# Side-chain changes in a minibinder against a trypanosomatid AMMECR1 protein

The target is an AMMECR1 domain-containing protein from Trypanosomatidae.

Target sequence: MTTLATPDMAAYCFDVILAKLKNTNTPQCPSSIPNTSSPIFVTYKVLPNDDLRGCIGSFMSLPLHEQLRNLASAAAFEDSRFPPIDINELPQLLCTVSLLHSFESCSKWDDWIIGTHGIIITYKQRSSTYLPSVAVEQGFDHLQTVKGLLAKGGYHGPIDGKVLSSIQMNRYQVSSTSIKFKEKQLLKA

Starting binder sequence: VNFELDEEEIRRLREKYGGRLVKIIKLENGYLFLFRVPGFGPYVALKVTNADVEKILDEFLRFVQ

The two are predicted to dock like this:
């Protein structure tokens, strides 16, 4: 069963950081959020211009309740590119939760869709990955993307049919949902 | 939880992983390690809950290089 991102996941991230800002105990994650294991990213942006305010995630597949709790806090307070989020900012914030899902084996090196799939390549027992946005942002085609990942994994030799056919590849997708801090009141927990 | 890093171990890990390791955050059960990944905007987190820290970090960094 694939767990997709839901607005109450983003609302819980706000509940976590609000509790920390008020120096109260972190609330339990609602049971309506399944505690399935998933890699996630948590992002905060400042409205209305959608300016990045913090973003931390993990490729580890861990139970969602702890993932949301730990990464909501880390993205808000431990992203050293930005000052820790202050309580007076909350009314202006958007929180996005992104879950990685639908990991599938690829039959060949180009068996994935640019813009839709992140890919994981394993070659000679070294793995590397790009999220779905990377090829689009860099303007890479399939071959350029695979070449970049092989280089990340330490392979800088010629890329011929033998190399391409020996790559173990998986693809995955990302489910995202966002909620404004002001909107979480409507969910009533 | 029994797993703890002392100040000397933390200093050594920061030295070994230098420009890639941004932060070590103590959790109730273990530690959250934040890494800079080249060409990737967000820091990437790794939770470590046991004494095989370097093995786990080395495997992770190989994955995200």

Every structure and binding outcome described here is a computational prediction, not a measurement.

## The salt bridges

The first variant combines K23L, K47M and V64M. Binder K23, on strand 1, forms a salt bridge with target E78, while K47, on strand 3, lies against target L62 and pairs with E66. V64, near the binder's C terminus, only grazes target F59 and K152.

The predicted effect is strongly negative, and the binder can no longer be placed reliably on the target. Removing the partners of both glutamates is the likely cause, although no substitution is tested alone.

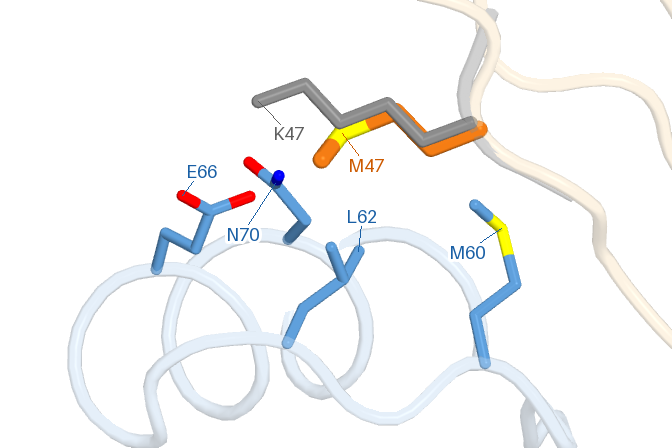
K47M near target M60, L62, E66 and N70, with the variant overlaid on the earlier pose, the old side chain gray, the new one orange and target residues blue. Dashes in these pictures mark polar contacts in a single prediction; a bond that most other predictions lack is treated as absent in the text.

## Strand 3 and the target's strand edge

Next, the starting design receives L34M, G41Q and V44T. L34, on strand 2, rests on target I56 and E78. The backbone of loop residue G41 hydrogen-bonds to target R81, and V44, on strand 3, contacts target F59.

Here too the predicted effect is strongly negative. The new residues keep those partners, but binder F63 leaves target T129 and Q65 trades target K152 for R126. These shifts explain little; perhaps threonine's hydroxyl is poorly accommodated against the F59 ring.

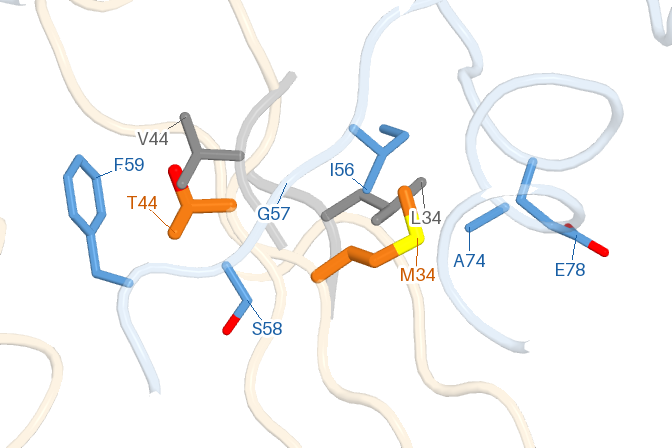
L34M and V44T among target I56, F59, A74 and E78.

Another variant of the starting design carries L27I, Y43R and V44I. Loop residue L27 touches target N70, and V44 touches target F59. Y43, on strand 3, pairs its backbone with target G57, lies against I56, D79 and R81, and hydrogen-bonds to S80.

The predicted effect is positive, making this the best design so far. I27 stays on target N70, and I44 reaches target F41 as well as F59. R43 keeps the tyrosine's partners except D79, despite placing a positive charge near target R81. Binder F40 moves from target F41 to T129 and K152, and the backbone of binder P38 also bonds to K152. Isoleucine may fill the aromatic patch better, but the credit belongs to the set.

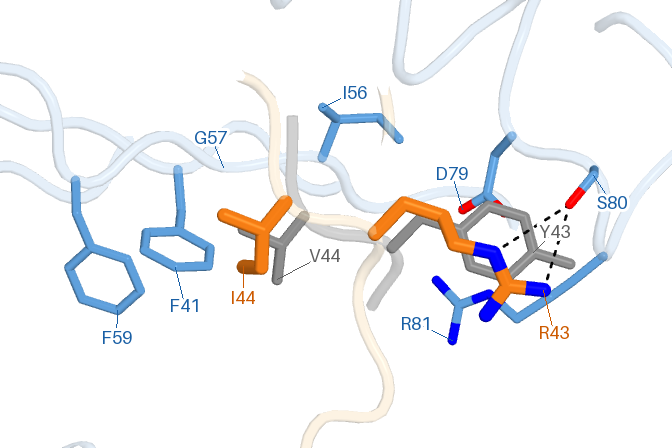
Y43R and V44I against target F41, I56, F59, S80 and R81.

On this new background come R43S, A45L and F63N. R43 leans on target I56 and R81 and bonds to S80. A45, also on strand 3, uses its backbone to bond with target G57 and S58, while F63, on helix 2, contacts target F59 and S127.

Together they have a large negative predicted effect. S43 retains only the backbone pairing, N63 has no lasting contact, and L45 pushes against target N70 and L71 as binder I27 loses N70. Crowding by the leucine and the loss of arginine's reach are both plausible causes.

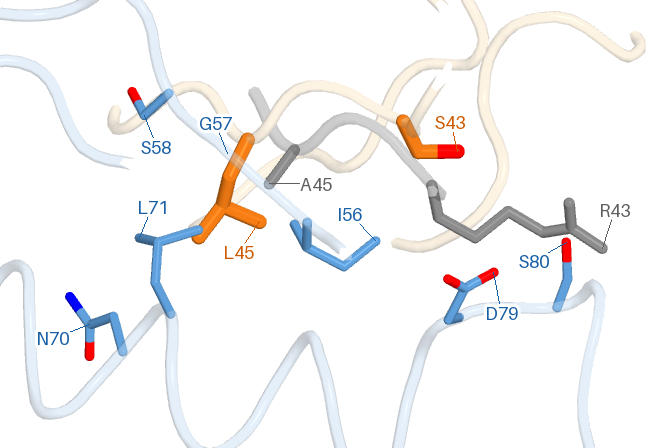
A45L and R43S near target I56, G57, N70, L71 and S80.

The next substitutions are R43Y, A45S and Q65T. R43 and A45 both pair with target G57, the arginine also covering I56 and R81, and the binder's terminal Q65 rests on target R126.

The predicted effect is negative. The restored tyrosine contacts target I56 and S80 but not R81, T65 merely brushes the surface around target R126, and binder L34 loses target E78. S45 adds a hydrogen bond to the G57 backbone, which may not repay the cost of taking a hydroxyl out of water.

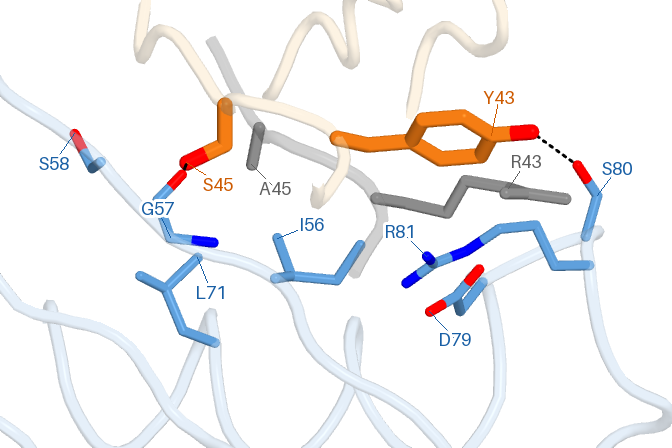
R43Y and A45S beside target I56, G57, S58, S80 and R81.

## The flanking strands and the end of helix 2

V22H, K23N and F63T alter both flanks of the interface. On strand 1, V22 skims target S80 and K23 pairs with target E78; F63 sits against target F59 and S127.

This combination also has a negative predicted effect, although each new residue makes a hydrogen bond: H22 to target S80, N23 to target E78, and T63 to target S127, backbone to backbone. A neutral amide probably serves the glutamate less well than lysine, consistent with the earlier variant containing K23L.

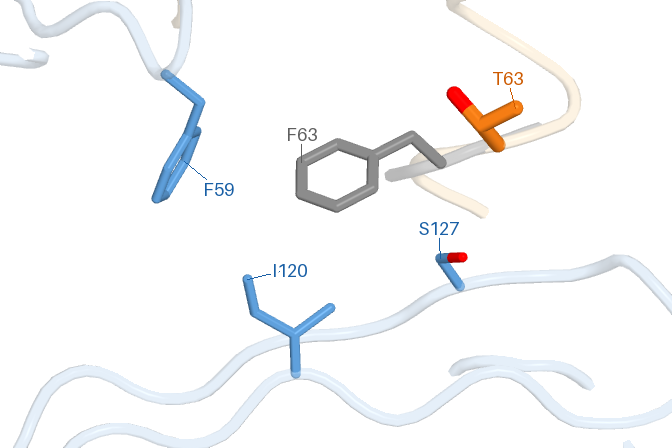
F63T near target F59, I120 and S127.

L32M changes a single residue on strand 2, where leucine is only just in reach of target N70, L71 and A74.

The predicted effect is neutral, so leucine stays. Methionine settles against N70 and L71, while binder F40 loses target K152. That loss, or the cost of ordering a flexible side chain, may cancel the added contact.

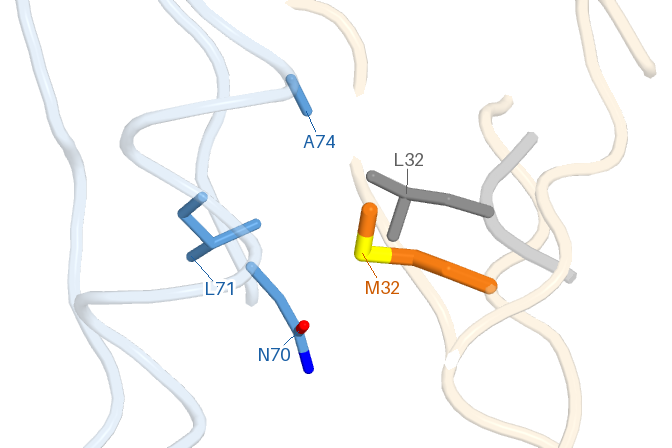
L32M facing target N70, L71 and A74.

I44F, F63V and V64L redistribute hydrophobic bulk. Beforehand, I44 contacts target F41 and F59, F63 contacts target F59 and S127, and V64 grazes that same serine.

The effect is predicted to be negative. F44 keeps both aromatic partners and L64 reaches F59, while V63 makes only glancing contact. Elsewhere, binder P38, F40 and R43 lose their contacts with target K152, F59 and S80, respectively. This suggests that the added bulk around F59 displaces neighbouring binder residues.

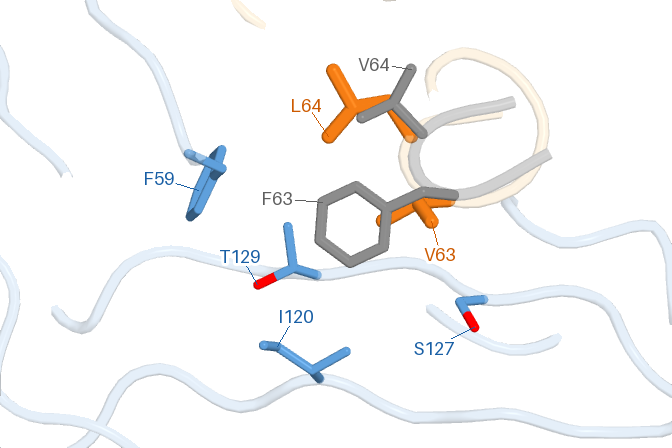
F63V and V64L beside target F59, I120, S127 and T129.

F63N now appears alone, replacing the ring that lies on target F59 and S127 with a small amide.

Its predicted effect is negligible, and phenylalanine is retained. N63 hardly reaches S127, and binder P38 and F40 release target K152 as F40 regains target F41. The ring therefore seems dispensable, which points to R43S, A45L or both as the trouble in the earlier variant containing F63N.

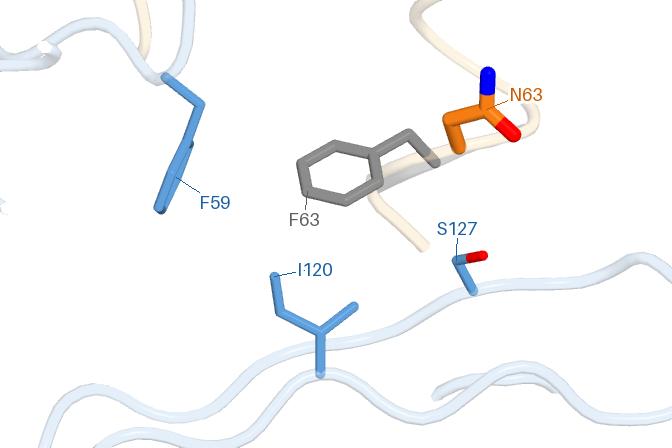
F63N with target F59, I120 and S127.

## The binder's loops

T49P puts a proline in the loop after strand 3, where threonine has no persistent contact with the target.

The predicted effect is neutral, and the substitution is not kept. Proline makes no lasting contact either, and the loop apparently tolerates its restricted backbone.

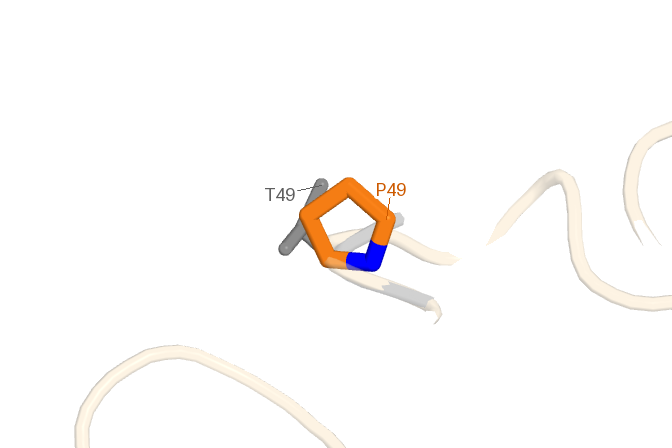
T49P, with no target residue near enough to show.

P42A removes a proline from the loop leading into strand 3, where it touches target F41 and C55.

This time the predicted effect is positive, and A42 joins the best design so far. Alanine keeps both contacts, and neighbouring R43 gains a backbone hydrogen bond with the backbone of target C55. Removing the proline ring probably lets the chain adjust and extend the pairing between binder and target strands. Here the gain can be assigned to one substitution.

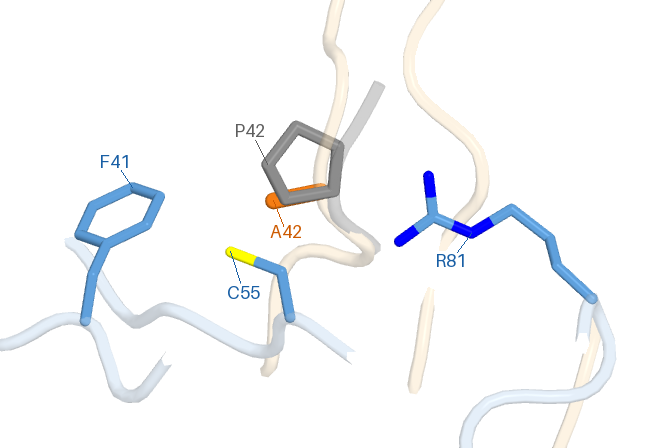
P42A next to target F41, C55 and R81.

D6S removes a negative charge from a loop near the binder's N terminus, where aspartate has no regular partner on the target.

The predicted effect is neutral, so aspartate remains. Serine likewise stays clear of the interface, which probably explains the indifference.

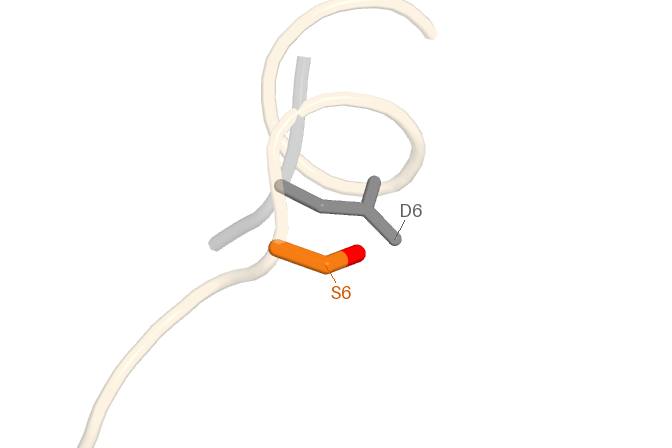
D6S, with no target residue within drawing distance.

## Around target R81 and S127

I25V, F40M and G41P come next. I25, on strand 1, touches target E78. In the loop before strand 3, F40 lies against target F59, T129 and K152, and the G41 backbone bonds to target R81.

With a positive predicted effect, this variant becomes the best design so far. V25 and P41 preserve the old contacts, while M40 lies against target F59 and L131. Binder R62 and Q65 both gain backbone pairing with target S127. Methionine may fit the hydrophobic patch more easily and proline may steady the loop, but their contributions cannot be separated from each other or from I25V.

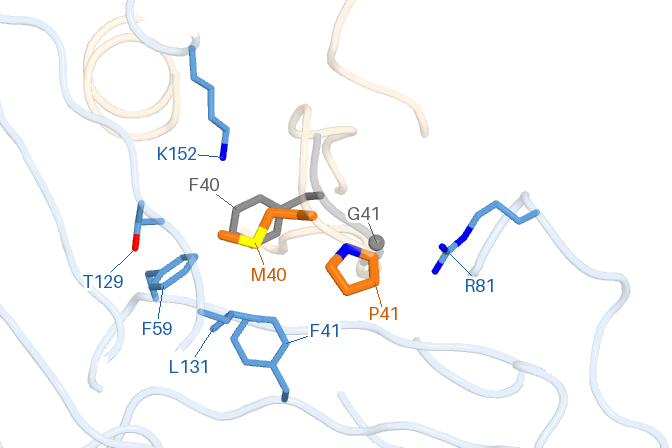
F40M and G41P among target F41, F59, R81, T129, L131 and K152.

A42E, R43Q and R62Q are made on that design. A42 touches target F41 and C55. R43 pairs with the target backbone at C55 and G57 and leans on I56 and R81, while R62, on helix 2, pairs with target S127.

The predicted effect is strongly negative. E42 keeps alanine's partners, but brings a carboxylate to a nonpolar spot. Q43 bonds to target S80 while losing C55 and R81, and Q62 gives up S127, only grazing target Q125. The misplaced charge and reduced backbone pairing could both contribute.

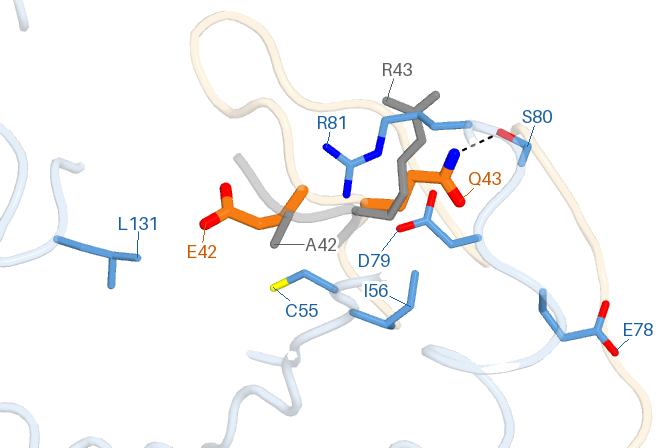
R43Q and A42E near target C55, I56, S80, R81 and L131.

V22A, R43K and R62H form another variant. V22 lightly touches target S80, the R43 side chain lies on target I56 and R81, and the R62 backbone bonds to target S127.

The result is a negative predicted effect. A22 remains marginal, and K43 keeps the backbone pairing and I56 but no longer rests on R81, although their like charges stay close. H62 exchanges the S127 bond for contacts with target Q125 and R126. Lysine may suffer the repulsion without the packing that arginine's flat guanidinium offers, though the change at binder position 62 could matter as much.

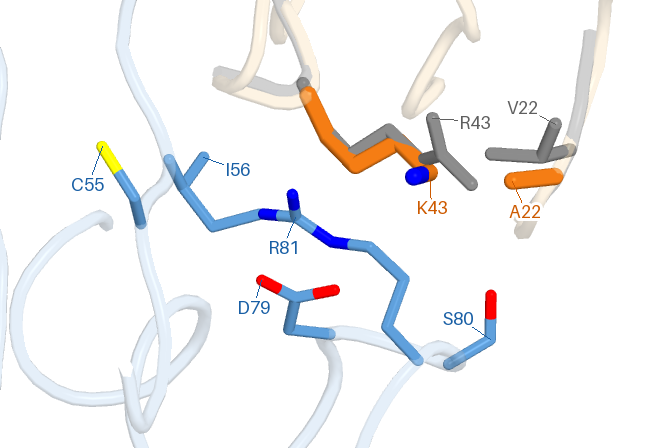
R43K and V22A beside target C55, I56, D79, S80 and R81.

## The whole interface

The best design overall carries I25V, L27I, F40M, G41P, P42A, Y43R and V44I. Relative to the start, their combined predicted effect is strongly positive, and the interface is modelled with confidence.

Final binder sequence: VNFELDEEEIRRLREKYGGRLVKIVKIENGYLFLFRVPGMPARIALKVTNADVEKILDEFLRFVQ

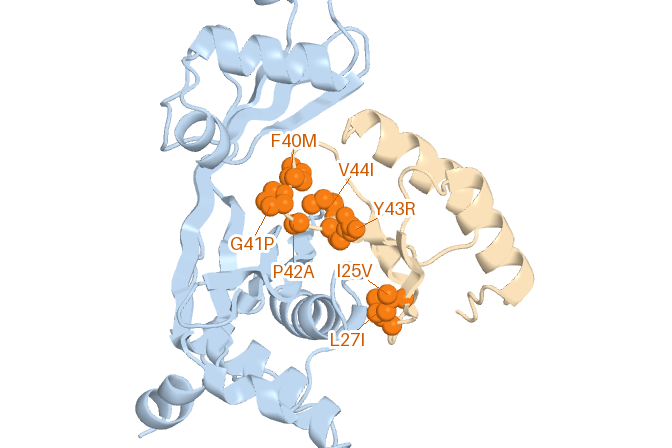
The final complex, with the target pale blue, the binder pale orange and side chains that differ from the start as orange spheres.

The predictions favor a binder strand that pairs with target C55 and G57 through binder positions 43 and 45. Alanine is preferred to proline at 42. The other preferences come from combined substitutions and are less certain: arginine at 43 over target I56 and R81, alanine at 45, isoleucine at 44 against target F41 and F59, and methionine at 40 against target F59 and L131, followed by proline at 41. On the flanks, they favor binder lysines at 23 and 47 opposite target E78 and E66, and backbone bonds from binder 62 and 65 to target S127.

Changes at binder positions 6, 32, 49 and 63 make little predicted difference when tried alone. The predictions disfavor variants that remove the salt bridges, add bulk at 45, put a charge at 42, or place a hydroxyl or aromatic ring at 44, even when they gain contacts elsewhere.